The target was a DUF1857 domain-containing protein from Betaproteobacteria.

Target sequence: MKFEHLVEINDFLNPLVESLTRETLWKGLLRSVEDPREFLAALDEVKILDRRPHGMERELHYGHTVIRDHVRLVPLREIEIRTEPTPTIPAARRDLRIEEPAPGELFVRFTYEQFPQGHPPLTPEVAQALRNAWLQADRDLIAHIRLLATESPPH

Starting nanobody sequence: QVQLQESGGGLVQAGGSLRLSCAASGQTRIIQMMGWFRQAPGKEREFVALIDLKTGDTYYADSVQGRFTISRDNAETTVYLQMNSLKPEDTAVYYCAAFINYFVFNWERAAYWGQGTQVTVSS

Structure prediction before any mutation:
């Protein structure tokens, strides 16, 4: 299973949307990988097992389920996350790519790919529910980054 | 971790209605979706309905579309299945299922299952 979608970051035709720089957007995306509990209410614990200049190995704890993944970073451009399979969860890839077709016109392309290894296919309705949940999660991520990038609200 | 308890099953005449409930307890904050599956004797377990607890989006099998409605309690992790215009073909054990919220876009095929409640529709 593979799908992708594009989230618009800046809309210069809509003055109600505050613009982000590529650098601010990148810092938010990187923060979501390095400290994912801020963005994921269901995550109990994250452990960074191996940190390198352009990547890391993570262990994510969701209740009884532990997910291991490998993060590759291309600064200001791309985050790639490759998830190791478990007996119940197929191997997977998630990619976050910053696109800028014109100066200041920022988008993030989210790509999702699963590599089935004996896992049965999902029913169409469950698969659609999953895709909708990912789309909403990606929109929420961007909204959270935008919130963090603005000044704190009044007391 | 998460425990699911179904209730509301029983015997009903064709054309009648029945309401199932499923209450979740334990680490309920990790639940992304809850729903219902059913299994008739000699058949495989099949999808019935699903609700995304974050968005409220609902999904139905074609065989129940327009007759069954899935809903949730406002502040609790409890889901309901309102079953109207019941047919003998709806006779099955109905199972509540919960699906875990994974940021990495993967989830178990259903992380938690209830014990099931029998629904019998007589002609």
């Amino acid at each position: 299973m593979k799908f992708e979608h594009l989230v618009e970051i800046n809309d210069f035709l809509n003055p109600l949307v505050e613009s982000l720089t590529r650098e601010t957007l990148w810092k938010g995306l990187l923060r979501s990988v390095e400290d994912p509990r801020e963005f994921l209410a269901a995550l109990d614990e994250v452990k960074i097992l191996d940190r390198r200049p352009h990547g890391m190995e993570r262990e994510l704890h969701y209740g009884h389920t532990v997910i291991r993944d490998h993060v590759r970073l291309v600064p200001l451009r791309e985050i790639e996350i490759r998830t190791e399979p478990t007996p119940t969860i197929p191997a997977a890839r998630r990619d976050l790519r910053i696109e800028e077709p014109a100066p200041g016109e920022l988008f993030v392309r989210f790509t999702y790919e699963q590599f089935p290894q004996g896992h049965p296919p999902l029913t169409p309705e469950v698969a659609q529910a999953l895709r909708n949940a990912w789309l909403q999660a990606d929109r929420d991520l961007i909204a959270h980054i935008r919130l963090l990038a603005t000044e704190s609200p009044p007391h | 971790q998460v425990q699911l308890q179904e209730s509301g099953g029983g015997l009903v005449q064709a054309g009648g209605s029945l309401r199932l409930s499923c209450a979740a307890s334990g680490q309920t904050r990790i639940i992304q979706m809850m729903g219902w599956f059913r299994q008739a004797p000699g058949k495989e377990r099949e999808f019935v309905a699903l609700i995304d607890l974050k968005t409220g989006d609902t999904y139905y099998a074609d065989s129940v579309q327009g007759r069954f409605t899935i809903s949730r309690d406002n502040a609790e992790t409890t889901v309901y299945l309102q079953m109207n215009s019941l047919k003998p073909e709806d006779t099955a054990v109905y199972y509540c299922a919960a699906f875990i919220n994974y940021f990495v876009f993967n989830w178990e095929r259903a992380a938690y299952w209830g014990q099931g409640t029998q629904v019998t529709v007589s002609s």

All structures and outcomes here were computed rather than measured, and real binding may differ.

## Variant 1

The binder received three mutations: phenylalanine 103 to tyrosine, asparagine 106 to tyrosine and tyrosine 112 to serine. Its Phe103 had rested against target Arg94; the other two had only grazed the target. Affinity was estimated to be higher than that of the starting design, and this variant became the baseline.

Tyr103 contacted target Leu40 and made a backbone hydrogen bond to target Tyr62, while Tyr106 met target Ile67 and Thr83. This added packing may have helped, although no mutation was tested alone.

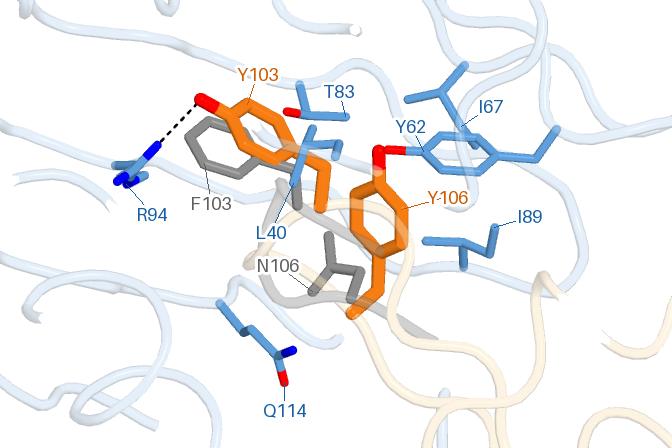
Asparagine 106 to tyrosine and phenylalanine 103 to tyrosine near target Leu40, Tyr62, Ile67 and Thr83, with old side chains gray, new ones orange and target residues blue. The close-ups each come from a single predicted structure, whose polar contacts are dashed; the text counts only contacts that most of the models share.

## Variant 2

Tyrosine 102 to arginine was paired with phenylalanine 105 to methionine. In the binder's CDR3 loop, Tyr102 had lain against target Tyr62, Thr65, Ile67 and Ile89, while Phe105 had made only glancing contacts. Once these mutations were made, the predicted interaction was undermined.

The binder shifted, bringing Arg102 to target Ala133 and Trp134, and Met105 to target Leu130. A charged side chain probably suited the largely nonpolar patch less well than a ring.

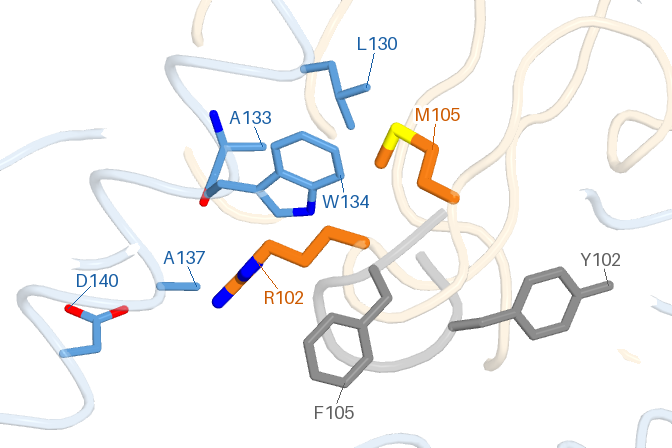
Tyrosine 102 to arginine and phenylalanine 105 to methionine near target Leu130, Ala133 and Trp134, with the old binder overlaid on the new pose.

## Variant 3

Next came isoleucine 30 to tyrosine, in CDR1, and tyrosine 103 to tryptophan. Ile30 had brushed target Ala42, and Tyr103 had engaged target Leu40 and Tyr62. Modelled binding paralleled the baseline, which was retained.

Tyr30 reached target Ala42, Tyr62 and the Gly63 backbone. Trp103 still touched target Leu40 but lost the backbone hydrogen bond, so gains and losses may have cancelled.

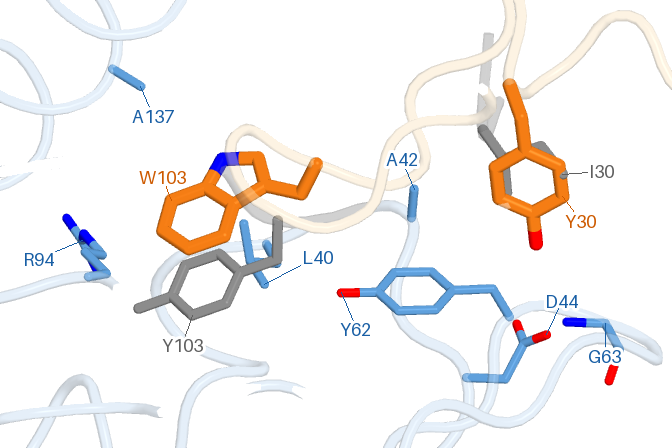
Tyrosine 103 to tryptophan and isoleucine 30 to tyrosine beside target Leu40, Ala42, Tyr62 and Gly63.

## Variant 4

Aspartate 52 to tyrosine, in CDR2, accompanied arginine 109 to glutamate, in CDR3. Asp52 had skimmed target Ala133, and Arg109 had hydrogen-bonded to the backbone of target Pro121. Placed in the baseline, the pair shifted predicted binding very unfavorably.

The binder repositioned, with Tyr52 against target Ala133 and Gln136, and Glu109 bonded to target His119. Either the added bulk or the charge reversal could have displaced it.

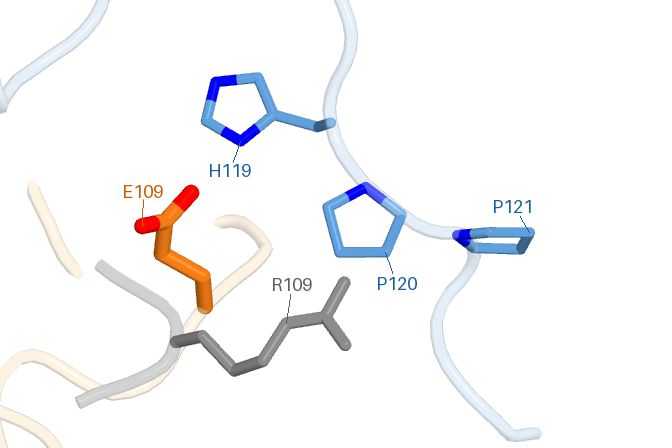
Arginine 109 to glutamate beside target His119, Pro120 and Pro121.

## Variant 5

This variant combined arginine 29 to asparagine with arginine 109 to lysine. Arg29, in CDR1, had formed a salt bridge with target Asp44 and a hydrogen bond to the target's Ala42 backbone; Arg109 had bonded to target Pro121. Given these mutations, the variant was expected to fall short of the baseline.

Asn29 made no lasting contact, and Lys109 only brushed target Thr88 and His119. Losing the salt bridge was a plausible cost, since asparagine is short and uncharged.

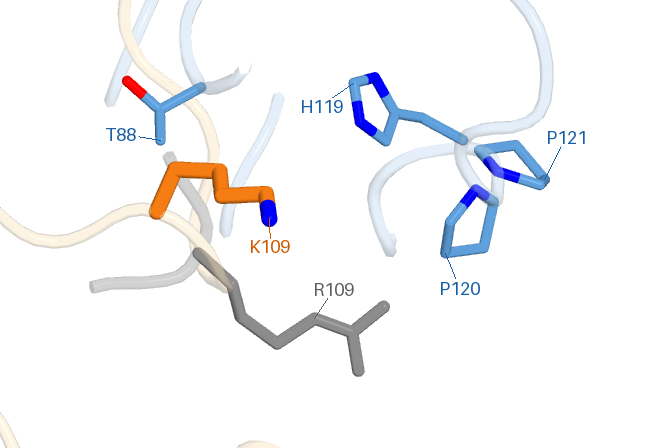
Arginine 109 to lysine near target Thr88, His119 and Pro121.

## Variant 6

Phenylalanine 105 to leucine came with tyrosine 106 to serine. Phe105 had sat loosely by target Ala92, Arg94, Gln114 and Trp134, and Tyr106 against target Ile67 and Thr83. Introduced together, they were a neutral change for predicted binding and were not kept.

Leu105 settled against target Arg94 and Tyr112, whereas Ser106 hardly reached the target. Closer packing at one position perhaps offset looser packing at the next.

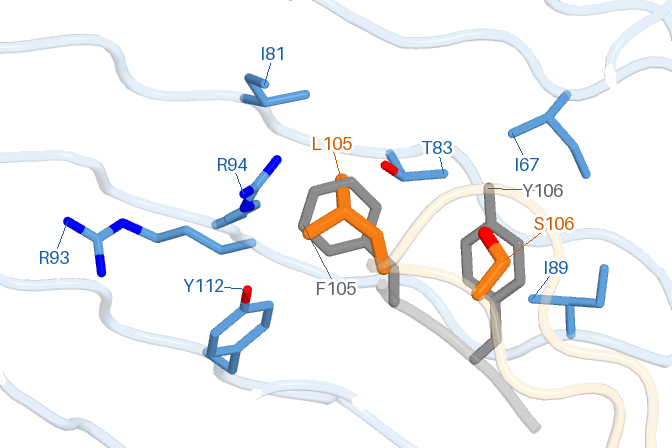
Phenylalanine 105 to leucine and tyrosine 106 to serine among target Ile67, Thr83, Arg94 and Tyr112.

## Variant 7

Isoleucine 30 to leucine was joined by tyrosine 106 to asparagine, restoring the starting residue there. Ile30 had grazed target Ala42, and Tyr106 had covered target Ile67 and Thr83. Affinity was estimated to exceed that of the baseline, and both mutations were carried forward.

Leu30 reached target Tyr62, while Asn106 kept the packing and added a hydrogen bond to target Thr83. Binder Arg109 also gained contacts with target Thr88, Pro90 and Pro116. Leucine's different branching and asparagine's compact amide may both have improved the fit.

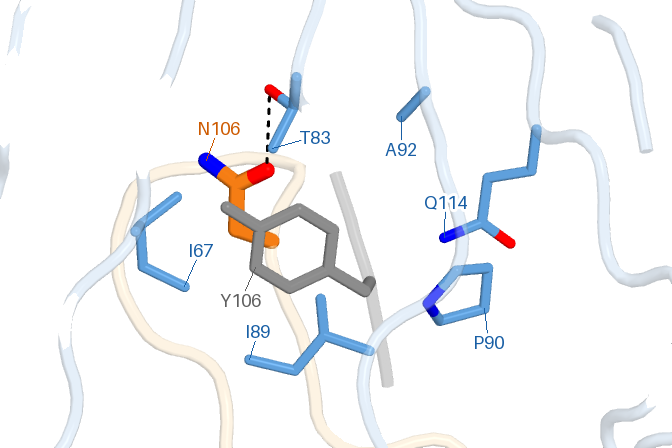
Tyrosine 106 to asparagine beside target Ile67 and Thr83.

## Variant 8

The mutations were aspartate 52 to glutamate and arginine 109 to glycine. Asp52 had lightly touched target Ala133. Arg109 had stretched along target Pro90, Pro116, His119, Pro120 and Leu122, hydrogen-bonding to target Thr88, Gln114 and Pro120. With both changes made, the modelled interaction was weakened.

Glu52 remained peripheral, Gly109 merely grazed target Thr88, and binder Asn106 lost its hydrogen bond. Removing the side chain at 109 probably contributed.

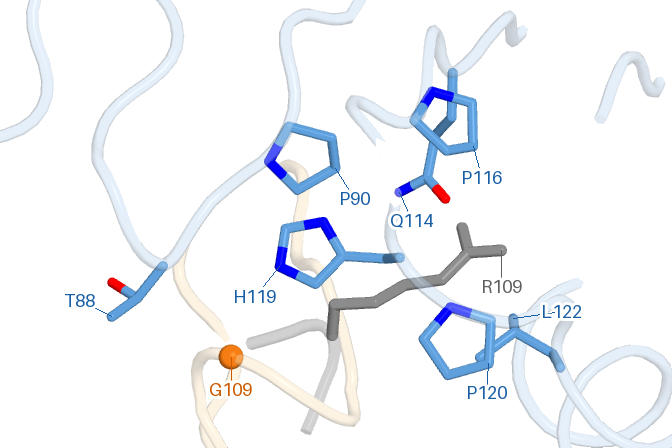
Arginine 109 to glycine among target Thr88, Gln114, Pro116 and Pro120.

## Variant 9

Tyrosine 103 to aspartate was tried with arginine 109 to lysine. Tyr103 had leaned on target Leu40 and Leu60, and Arg109 on the target loop around Pro120. Computed binding matched the baseline, which stayed in place.

Asp103 still touched target Leu40, Lys109 made only faint contacts, and binder Asn101 gained a hydrogen bond to target Trp134. The contacts did not readily explain why so much could be lost without penalty.

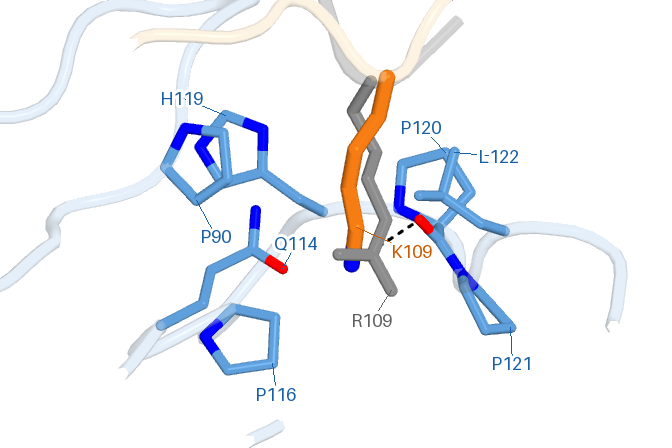
Arginine 109 to lysine near target Gln114, His119, Pro120 and Leu122.

## Variant 10

This variant carried leucine 30 to isoleucine, tyrosine 59 to isoleucine and alanine 110 to histidine. Leu30 had contacted target Tyr62, and Ala110 had brushed target Pro120. Tyr59, in CDR2, had rested on target Ala129 and hydrogen-bonded to target Asn132. Together, the mutations shifted predicted binding sharply for the worse.

The binder moved, placing Ile30 at target Ala42, Ile59 along target Glu125, Gln128 and Ala129, and His110 at target Thr88. Losing the flat ring against that target helix may have mattered, though it was not isolated.

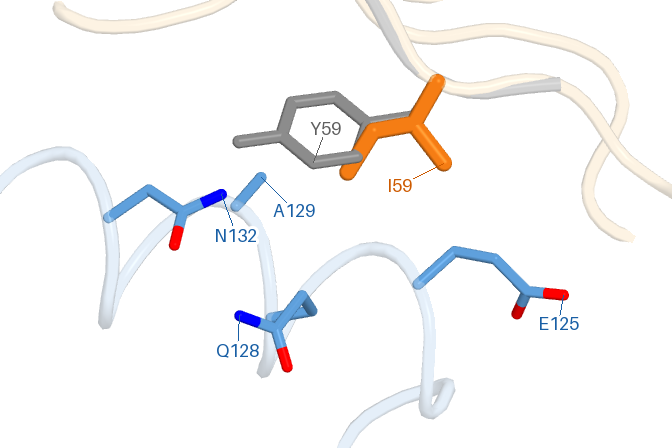
Tyrosine 59 to isoleucine beside target Glu125, Gln128, Ala129 and Asn132.

## Variant 11

Tyrosine 103 to valine accompanied phenylalanine 105 to methionine. Tyr103 had touched target Leu40 and Leu60, and Phe105 a target patch including Ala92, Tyr112 and Trp134. The variant was expected to equal the baseline in binding and was not adopted.

Val103 met target Leu60, Tyr62 and Ile67, while Met105 occupied much of the phenylalanine's site. Both positions apparently accepted other hydrophobic side chains.

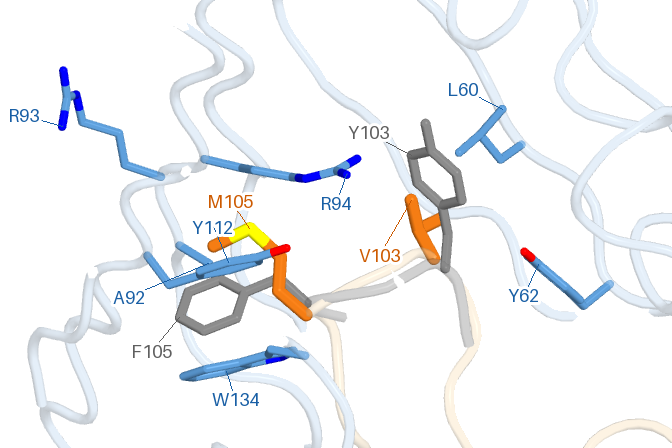
Phenylalanine 105 to methionine and tyrosine 103 to valine among target Leu60, Tyr62, Ala92 and Trp134.

## Variant 12

Leucine 30 to methionine was combined with arginine 109 to serine. Leu30 had adjoined target Tyr62, and Arg109 had spanned the target loop from Pro116 to Leu122. In this binder, the pair was a setback for predicted binding.

Met30 contacted target Ala42 and Tyr62, but Ser109 held only a hydrogen bond to the backbone of target Thr88. Serine was probably too short to cover the loop.

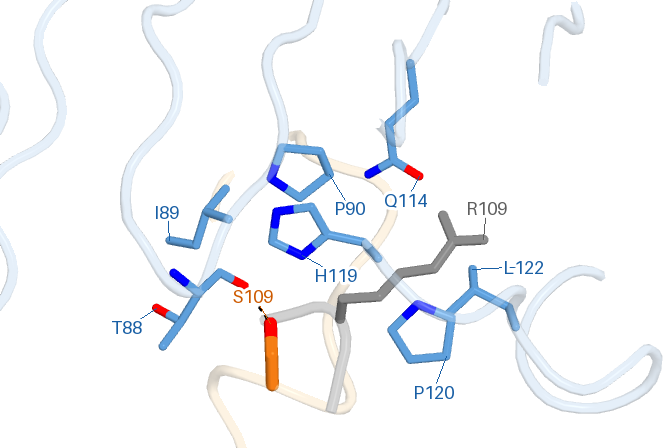
Arginine 109 to serine near target Thr88, His119, Pro120 and Leu122.

## Variant 13

Two aromatic residues entered through arginine 29 to phenylalanine and arginine 109 to tyrosine. Arg29 had paired with target Asp44, and Arg109 had engaged target Gln114 and the adjoining loop. Affinity was estimated to be lower than that of the baseline.

Phe29 lay on target Ala42 and Tyr109 still covered much of the loop, but the arginines' salt bridge and hydrogen bonds were gone. Packing alone seemed an incomplete substitute.

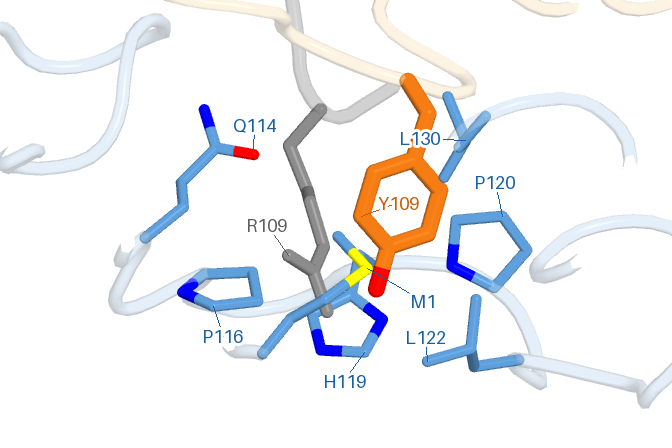
Arginine 109 to tyrosine among target Pro116, His119, Pro120 and Leu122.

## Variant 14

Glutamine 32 to isoleucine, in CDR1, came with tyrosine 59 to phenylalanine. Gln32 had rested on target Ala133, and Tyr59 had engaged target Ala129 and Asn132. Once both were changed, the computed interaction was severely undermined.

Ile32 only skimmed target Leu130. Phe59 lay against target Gln128 and Ala129, lacking the hydroxyl to bond to target Asn132. Binder Arg29, Phe105 and Asn106 also lost contacts, suggesting a wider disturbance that could not be assigned to either mutation.

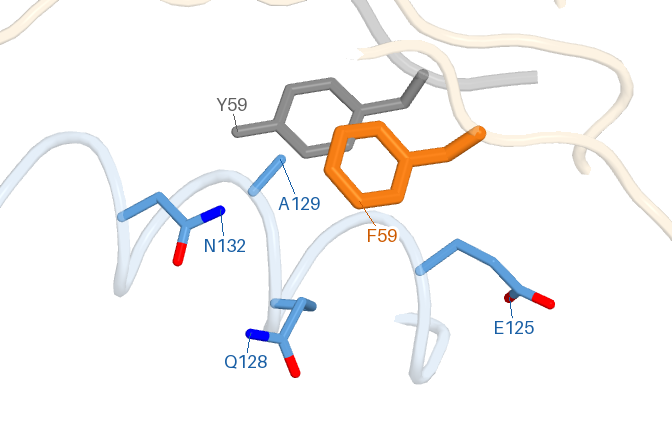
Tyrosine 59 to phenylalanine beside target Gln128, Ala129 and Asn132.

## Variant 15

Tyrosine 59 to valine was paired with tyrosine 102 to isoleucine. Tyr59 had faced target Ala129 and Asn132. Tyr102 had covered target Tyr62, Ile67 and Ile89 and hydrogen-bonded to target Thr65. Modelled binding underperformed the baseline by a wide margin.

The pose changed, leaving Val59 on target Glu125 and Ile102 on target Tyr62 alone. Small branched side chains likely could not replace the rings' broad surfaces.

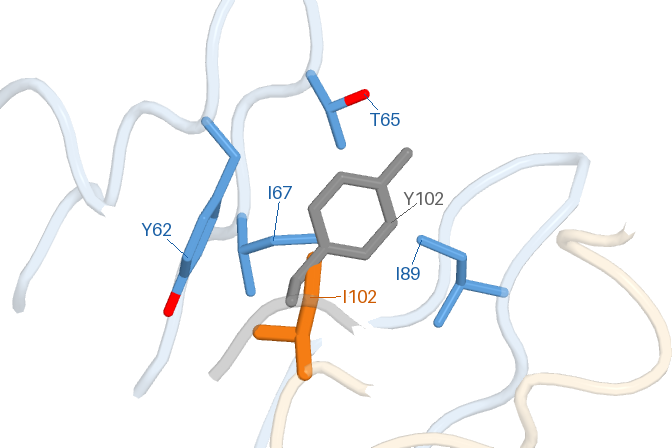
Tyrosine 102 to isoleucine near target Tyr62, Thr65, Ile67 and Ile89.

## Variant 16

Tyrosine 59 to phenylalanine returned, now with tryptophan 107 to phenylalanine in CDR3. Tyr59 had contacted target Ala129 and Asn132, and Trp107 had sat among target Gln114, Leu122, Leu130 and Trp134. Placed in the baseline, the mutations shifted predicted binding favorably, and both were kept.

Phe59 rested on target Gln128 and Ala129, while binder Asp57 took over hydrogen bonding to target Asn132. Phe107 nestled against target Leu122, Val126 and Leu130, an aliphatic patch that may have suited the smaller, wholly nonpolar ring. The contrast with variant 14 pointed toward Ile32 as the problem there, although Phe107 might instead have outweighed a cost of Phe59.

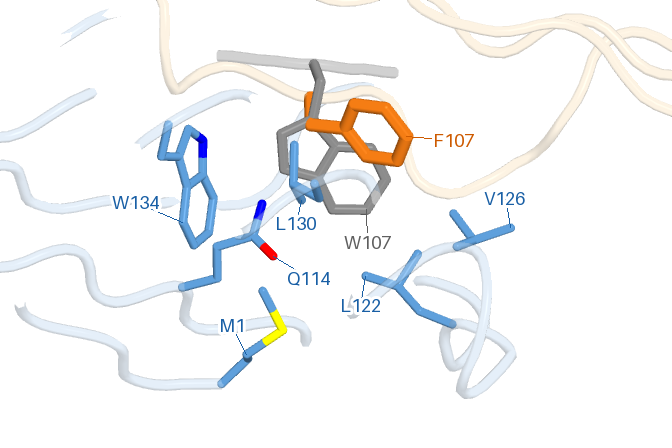
Tryptophan 107 to phenylalanine among target Leu122, Val126, Leu130 and Trp134.

## Variant 17

The mutations were leucine 30 to serine, phenylalanine 105 to proline and arginine 109 to tyrosine. Leu30 had touched target Tyr62, Phe105 the target strands bearing Ile81, Arg94 and Tyr112, and Arg109 the target loop around Pro120. The variant was expected to fall far short of the baseline.

The binder shifted: Ser30 scarcely reached target Ala42, Pro105 met target Ile81, Thr83 and Arg94, and Tyr109 retained only target Pro120. Proline may have distorted CDR3, adding to the packing lost elsewhere.

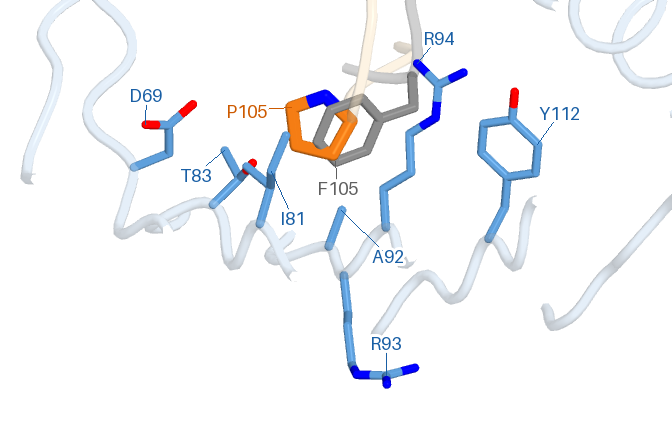
Phenylalanine 105 to proline near target Ile81, Thr83, Arg94 and Tyr112.

## What the predictions favored

Variant 16 was the best design overall, with a confidently modelled interface and predicted binding far better than at the start. It carried isoleucine 30 to leucine, tyrosine 59 to phenylalanine, phenylalanine 103 to tyrosine, tryptophan 107 to phenylalanine and tyrosine 112 to serine.

Final sequence: QVQLQESGGGLVQAGGSLRLSCAASGQTRLIQMMGWFRQAPGKEREFVALIDLKTGDTFYADSVQGRFTISRDNAETTVYLQMNSLKPEDTAVYYCAAFINYYVFNFERAASWGQGTQVTVSS

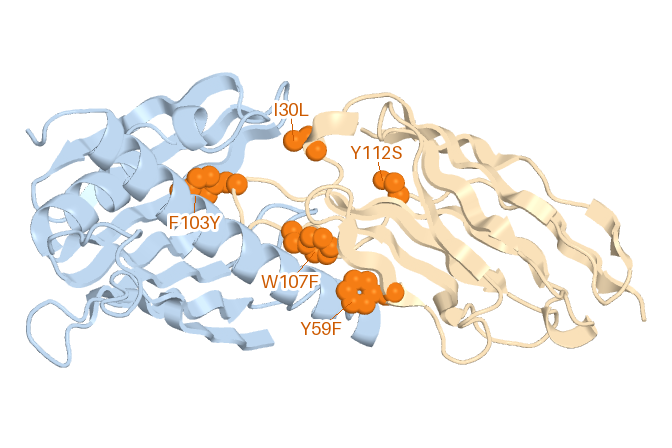
The whole final complex, with the target pale blue, the binder pale orange and side chains that differ from the start as orange spheres.

Because mutations always came in groups, preferences at single positions remained inferences. CDR3 carried most of the interface. There the predictions favored tyrosine at 102 against target Tyr62 and Ile67, asparagine at 106 bonding to target Thr83, and phenylalanine at 107 against target Leu122, Val126 and Leu130. Binder position 103 was permissive, and 105 accepted phenylalanine, leucine or methionine in some combinations. Position 109 appeared to suit a long, positive side chain along the target's proline-rich loop, with lysine the only substitute for arginine ever tolerated.

Elsewhere on the binder, the predictions favored arginine at 29 opposite target Asp44, leucine at 30 against target Tyr62, and an aromatic ring at 59 on the target helix. They disfavored combinations that removed the ring at 59 or 102, took the positive charge from 29 or 109, replaced Gln32 or Asp52, or put proline at 105.